The target is an ATP-binding protein from Succinimonas.

Target sequence: MITIQIPASMEQILVLRKNISEALPEQYRELTFKAELITEELLTNICKYAKNDTTLKVSFACGMSFIDRHPAFLIELADTGNEHNPFIHLKTSGIEGSIEERSIGGVGLHLVEEMASHFVYSWVDSKNKIQIFLNVE

Starting nanobody, numbered sequentially along its chain: EVQLQASGGGLVQAGGSLRLSCAASRSLSSIRVMGWYRQAPGKQRELVASIYGLGYAYYPDSVKGRFAISRDNAENTVYLQMNSLKPEDTAVYYCNTIDYSLREFWGQGTQVTVSS

Computed backbone of the complex, before any changes:
Amino acid sequence: MITIQIPASMEQILVLRKNISEALPEQYRELTFKAELITEELLTNICKYAKNDTTLKVSFACGMSFIDRHPAFLIELADTGNEHNPFIHLKTSGIEGSIEERSIGGVGLHLVEEMASHFVYSWVDSKNKIQIFLNVE
Amino acid sequence: EVQLQASGGGLVQAGGSLRLSCAASRSLSSIRVMGWYRQAPGKQRELVASIYGLGYAYYPDSVKGRFAISRDNAENTVYLQMNSLKPEDTAVYYCNTIDYSLREFWGQGTQVTVSS
Repeated sequence: MITIQIPASMEQILVLRKNISEALPEQYRELTFKAELITEELLTNICKYAKNDTTLKVSFACGMSFIDRHPAFLIELADTGNEHNPFIHLKTSGIEGSIEERSIGGVGLHLVEEMASHFVYSWVDSKNKIQIFLNVE
Repeated sequence: EVQLQASGGGLVQAGGSLRLSCAASRSLSSIRVMGWYRQAPGKQRELVASIYGLGYAYYPDSVKGRFAISRDNAENTVYLQMNSLKPEDTAVYYCNTIDYSLREFWGQGTQVTVSS
């Protein structure tokens, strides 16, 4: 997998979409929208969390992997912000909750939880790291 | 700044259909996500459909299979097709957009009333 460094900015979504398109094998092209949409929600969450902190760095990687012996497409984002597992709060928010409880303009990380085959949050090397696995079979 | 004009509300019998429109004052290409929300008297505003710039549509379980959101980029308009309407769908319906600068814009509401 090739890792890239990006600023915490929504303008970077075009770079991330290009990386996904280039990394996803032709036979799995039907996953492109799902992968891009998940990546958009993850980047949106980081940008919301960053609040114009120009020192916050984001790294992105994607490629073919495995989960529980099944082939999967992996999407990985990491950020240098304060330790924060964004999936902890999903247990108490409903998709039909108030506007203040939703991600900006969308379903937020509930979309990631619904669409991912598996996801892992970790705090490693002073970074928040989120890994999303999409089964290809 | 985006201005949104919602229209198409009205009175309809249970089991009927209605199509709402949301016209945007600028190109939808700058819009990350558009959504339809509804608010019944005494209740909080709730999401009923979202459509992303990539074309993905999301629906909560309460309307899934009955409502369909679509967009027409040439007309800068988003539609909500509402089928198999129920009295509990009675509400003021609002459209909104969020752009890639994460700014949120709301239209005026349109009343939908479903009678038994």

All structures and outcomes here are computed predictions, not measurements.

## Mutant 1

The binder's Arg32 forms salt bridges with target Glu40 and Glu41, Leu54 rests against target Arg17, Phe33, Glu36 and Leu37, and Tyr100 hydrogen-bonds to Arg17. Do Arg32Asn, Leu54Val and Tyr100His together help or hurt?

They hurt predicted binding badly, so the starting design remains the baseline. No reliable binding mode emerges. Losing arginine's charge may contribute, but no substitution is isolated.

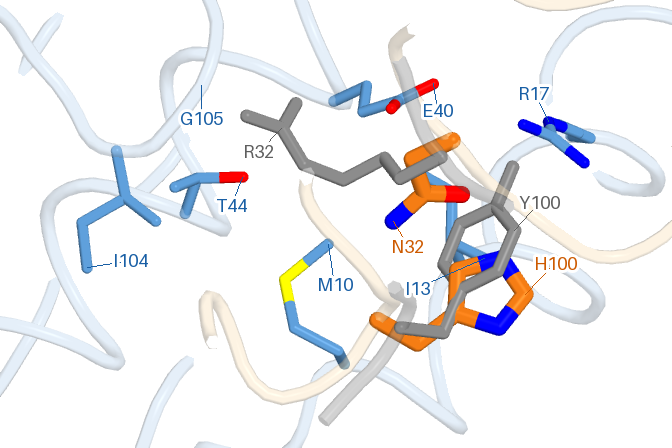
Arg32Asn and Tyr100His overlaid on the baseline pose, with old side chains gray, new ones orange and target residues, including Arg17 and Glu40, blue. Dashes in these pictures mark polar contacts in a single prediction; only those that persist from model to model count as bonds in the text.

## Mutant 2

Binder Leu54 and Tyr100 both meet target Arg17, while Ile98 touches the target loop at Ile104 and Gly105. Is combining Leu54Thr, Ile98Arg and Tyr100Phe neutral?

No, it is predicted to be very detrimental. The binder's placement becomes uncertain, possibly reflecting lost nonpolar packing and the missing tyrosine hydroxyl.

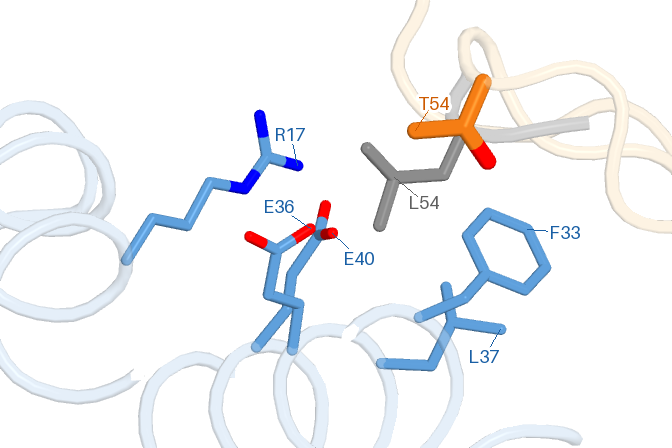
Leu54Thr beside target Arg17, Phe33 and Leu37.

## Mutant 3

Is Ile98Leu, at the binder's CDR3 contact with target Ile104 and Gly105, an improvement on the baseline?

No, it is a predicted step backward, without a dependable pose. Leucine is similarly hydrophobic, so its different branching may fit poorly.

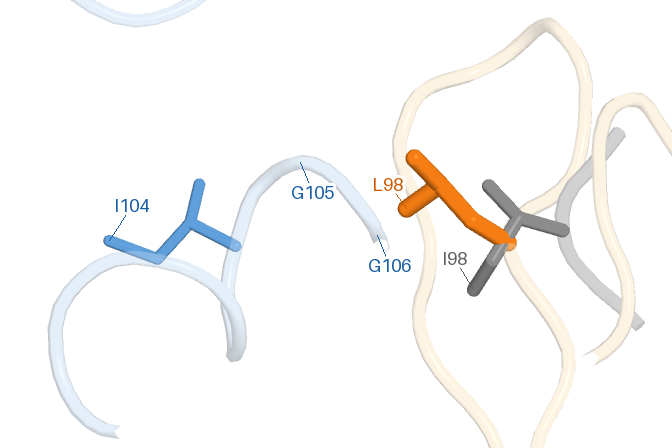
Ile98Leu beside target Ile104, Gly105 and Gly106.

## Mutant 4

Binder Tyr56, in CDR2, lies against target Leu37, Leu111 and Met115. What would happen with Tyr56Trp?

Binding is expected to weaken. The new contacts are unresolved, but the larger ring may crowd this hydrophobic patch.

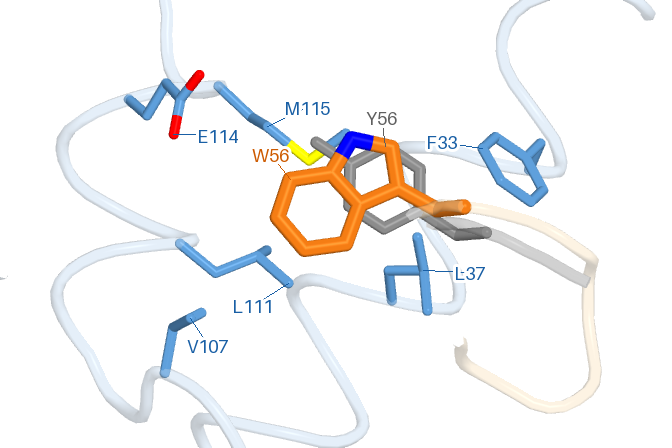
Tyr56Trp near target Leu37, Leu111 and Met115.

## Mutant 5

Binder Tyr52 hydrogen-bonds to target Glu41 and the Val107 backbone, Tyr100 bonds to target Arg17, and Leu102 touches target Met10, Thr44 and Ile104. How do Tyr52His, Tyr100His and Leu102His affect the favorability of binding?

It falls sharply in the prediction, leaving no trustworthy pose. Histidines may lack both tyrosine's reach and leucine's hydrophobicity.

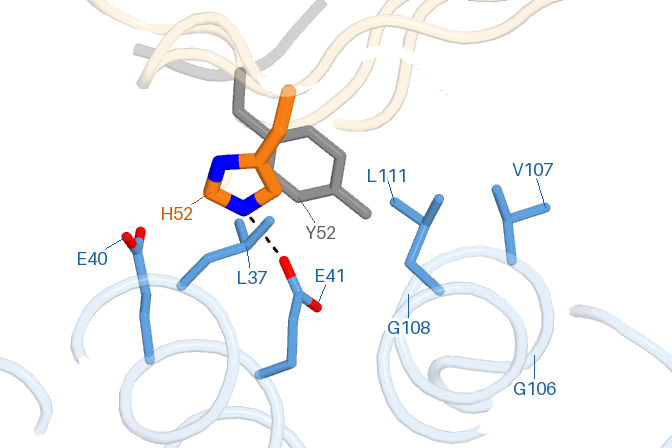
Tyr52His near target Leu37, Glu41 and Val107.

## Mutant 6

Binder Tyr58 leans on target loop residues Ile95 and Val107. Would Tyr58Ile help or hurt?

It hurts the modelled interaction, and the binder's position is unclear. Hydrophobicity alone apparently does not suffice here.

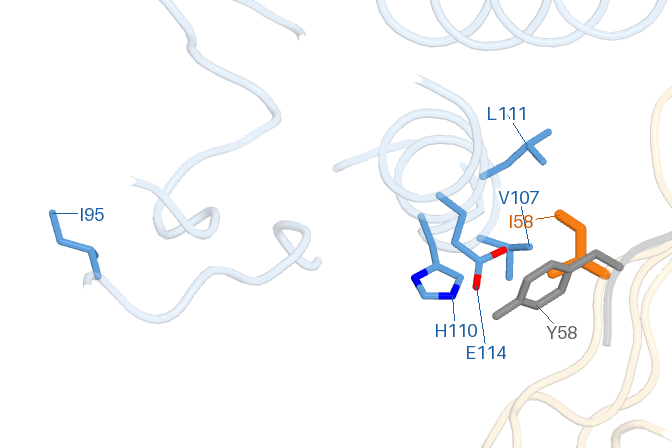
Tyr58Ile near target Ile95 and Val107.

## Mutant 7

Binder Leu102 sits among target Met10, Thr44 and Ile104. Does Leu102Trp hurt or help binding?

It hurts predicted binding. No convincing arrangement is found, perhaps because tryptophan is too bulky for this space.

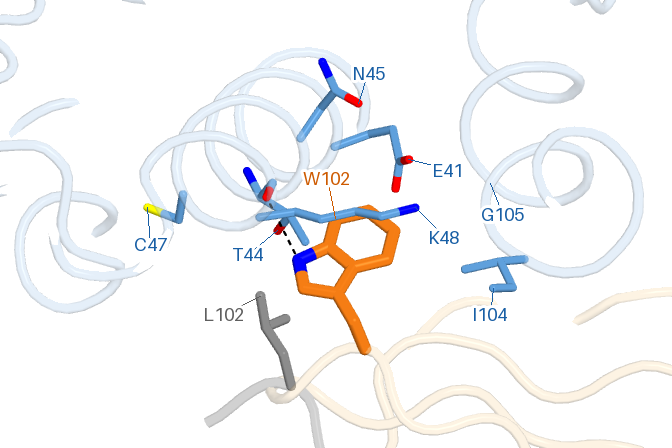
Leu102Trp near target Thr44, Lys48 and Ile104.

## Mutant 8

Binder Arg32 pairs with target Glu40 and Glu41, Leu54 meets the target helix around Leu37, and Tyr58 touches target Ile95 and Val107. Are Arg32His, Leu54Tyr and Tyr58Met jointly neutral?

No, the computed effect is strongly detrimental, and the pose is unreliable. Short, mostly uncharged histidine probably cannot keep the salt bridges, though all three substitutions may contribute.

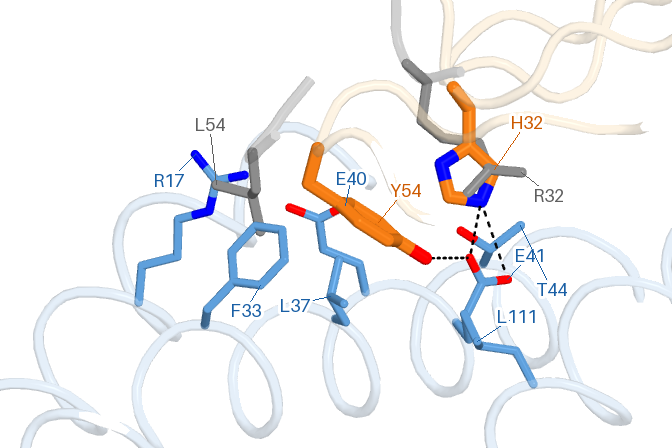
Leu54Tyr and Arg32His near target Leu37, Glu40 and Glu41.

## Mutant 9

Binder Arg32 engages those same glutamates, Val33 touches target Gly105, and Tyr100 bonds to target Arg17. Do Arg32Lys, Val33Met and Tyr100Thr improve on the baseline?

No, they are a predicted setback, with no clear pose to explain it. Keeping a positive charge at position 32 is not enough in this combination.

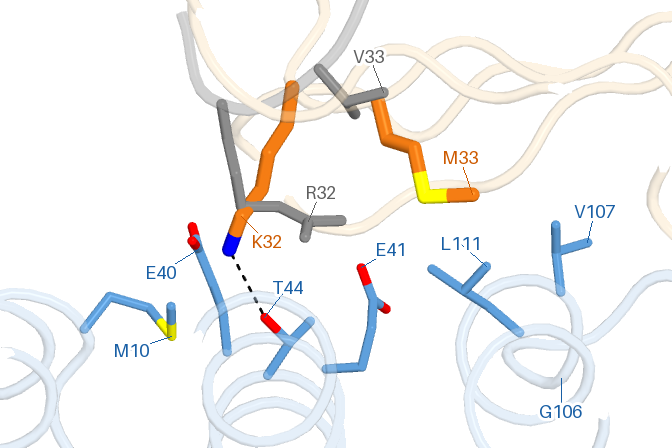
Arg32Lys and Val33Met near target Glu40, Glu41 and Gly106.

## Mutant 10

Binder Leu54 nestles against target Arg17, Phe33, Glu36 and Leu37. What if Leu54Tyr is introduced alone?

Predicted binding weakens. Contacts cannot be assigned reliably, but a long, rigid ring may fit these helices less well than leucine.

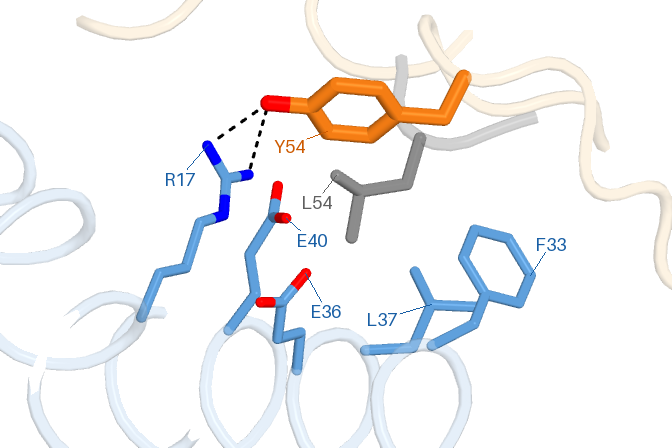
Leu54Tyr beside target Arg17, Phe33, Glu36 and Leu37.

## Mutant 11

Binder Tyr52 contacts target Leu37 and hydrogen-bonds to Glu41 and the Val107 backbone. How does Tyr52Met affect the favorability of binding?

It is computed to go down, and the starting design is still the baseline. The pose is uncertain, plausibly because methionine cannot replace those hydrogen bonds.

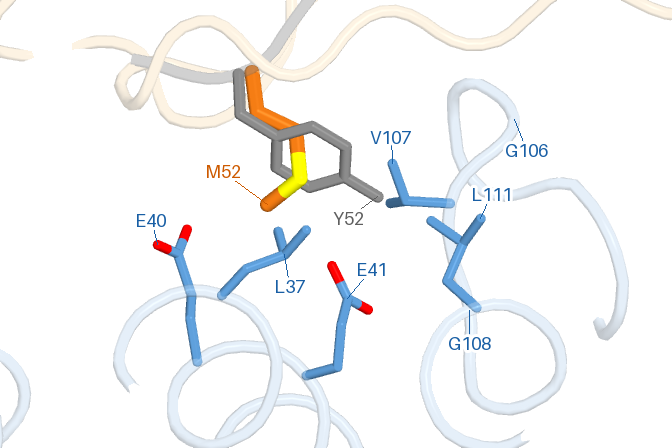
Tyr52Met near target Leu37, Glu41 and Val107.

## Mutant 12

Binder Tyr100 hydrogen-bonds to target Arg17. Would Tyr100Trp help or hurt?

It helps predicted binding and becomes the baseline. Trp100 trades that bond for packing against target Met10, Ile13 and Glu40, while binder Leu54 loses contact with target Glu36. The broader ring probably buries enough nonpolar surface to outweigh both losses.

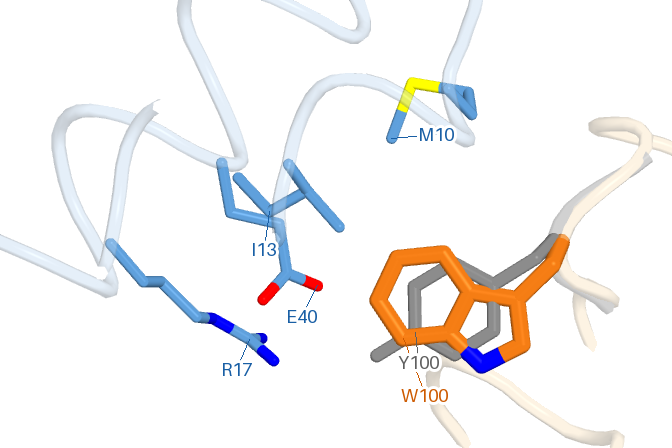
Tyr100Trp among target Met10, Ile13, Arg17 and Glu40.

## Mutant 13

Binder Ile98 rests on target Ile104 and Gly105. Is Ile98Glu a neutral change?

No, it is predicted to be beneficial and is carried forward. Glu98 forms a salt bridge with target Lys48, and the pose shifts, bringing binder Arg32 near that same lysine. The new attraction seems to outweigh this repulsion, and offers a pairing that neither leucine nor arginine could make.

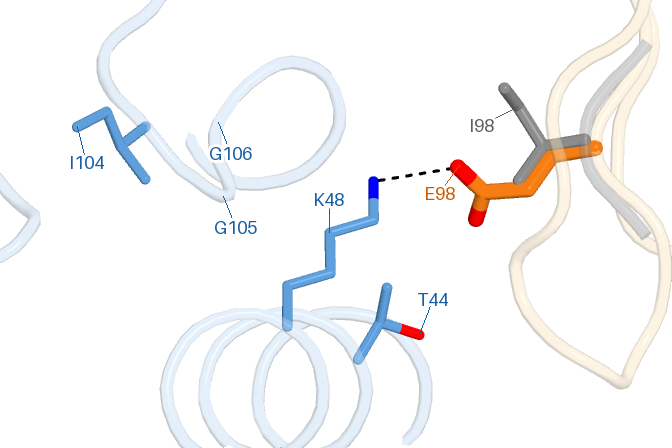
Ile98Glu near target Lys48, Ile104 and Gly105.

## Mutant 14

Binder Leu102 now touches target Met10, Thr44, Cys47 and Lys48. Is Leu102Phe an improvement on the baseline?

No, it is a large predicted step backward, with no credible placement. Together with the tryptophan result, this suggests a site too tight for aromatic rings.

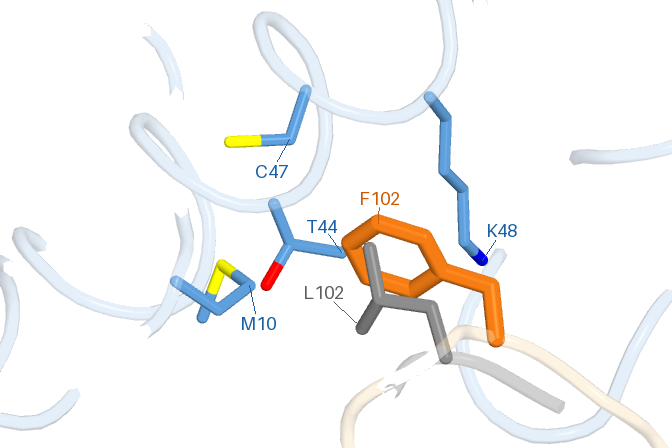
Leu102Phe among target Met10, Thr44, Cys47 and Lys48.

## Mutant 15

Binder Tyr58 now only grazes target Leu111 and Glu114, while binder Gly53 and Glu104 make no consistent contact. What would happen with Gly53Ser, Tyr58Pro and Glu104Pro?

Binding is expected to improve, and all three join the baseline. Pro58 sits against target Val107, Ser53 brushes target Arg17 and Glu40, and Pro104 finds no lasting partner. Binder Tyr52 gains contact with target Gly106 and regains its bond to the Val107 backbone, while binder Trp106 meets target Ile99. The prolines may stiffen the binder's loops, but no single substitution can be credited.

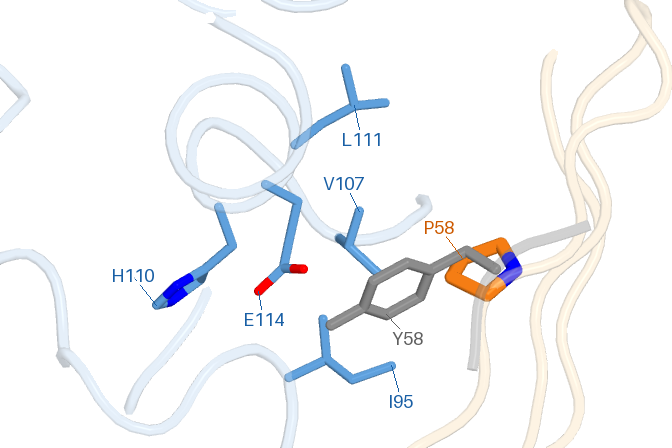
Tyr58Pro near target Val107, Leu111 and Glu114.

## Mutant 16

Binder Tyr56 covers target Phe33, Leu37, Leu111 and Met115. How does Tyr56Asn affect the favorability of binding?

It drops steeply in the prediction, so the baseline stands. Asn56 still touches Phe33 and Leu37 and hydrogen-bonds to the Phe33 backbone, but loses Leu111 and Met115. The pose shifts: binder Val33 moves from target Gly105 to Ile104, which binder Tyr37 also engages, and binder Tyr52 loses its Gly106 contact and Val107 bond. The new contacts apparently cannot replace the ring's hydrophobic coverage.

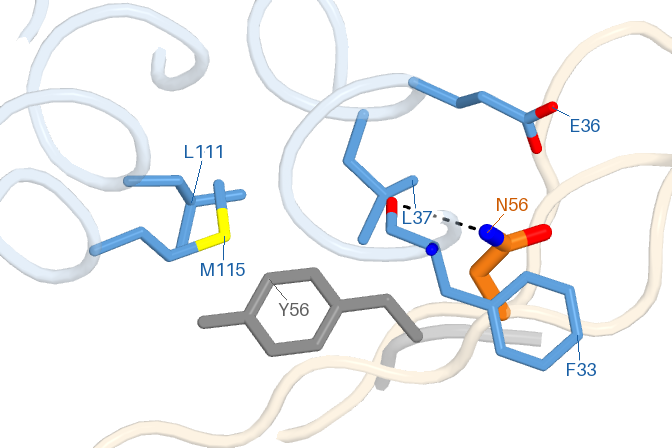
Tyr56Asn near target Phe33, Leu37, Leu111 and Met115.

## What the predictions favor

The best design is mutant 15, predicted to be far better than the start. It carries Gly53Ser, Tyr58Pro, Ile98Glu, Tyr100Trp and Glu104Pro.

Final sequence: EVQLQASGGGLVQAGGSLRLSCAASRSLSSIRVMGWYRQAPGKQRELVASIYSLGYAPYPDSVKGRFAISRDNAENTVYLQMNSLKPEDTAVYYCNTEDWSLRPFWGQGTQVTVSS

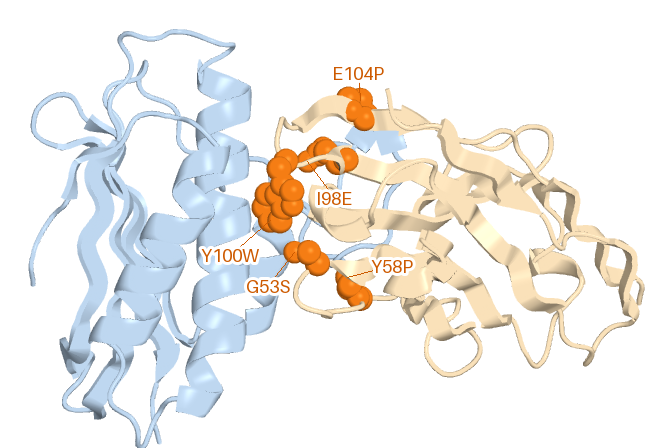
The final complex, with the target pale blue, the binder pale orange and substituted side chains as orange spheres.

The predictions favor hydrophobic side chains sized to each patch on the target's helices: tryptophan at binder position 100 against Met10 and Ile13, tyrosine at 56 over Leu111 and Met115, and leucines at 54 and 102.

They also favor matched polar partners: glutamate at binder position 98 for target Lys48, and tyrosine at 52 for target Glu41 and the Val107 backbone. Binder Arg32 appears well suited to target Glu40 and Glu41, though it is never changed alone. The binder's Ser53, Pro58 and Pro104 are supported only as a set.

In the binder, the predictions argue against aromatic rings at 54 and 102, tryptophan or a small polar residue at 56, and removing the hydrogen-bonding ring at 52. Even substitutions that stay hydrophobic, such as Ile98Leu and Tyr58Ile, can cost predicted binding.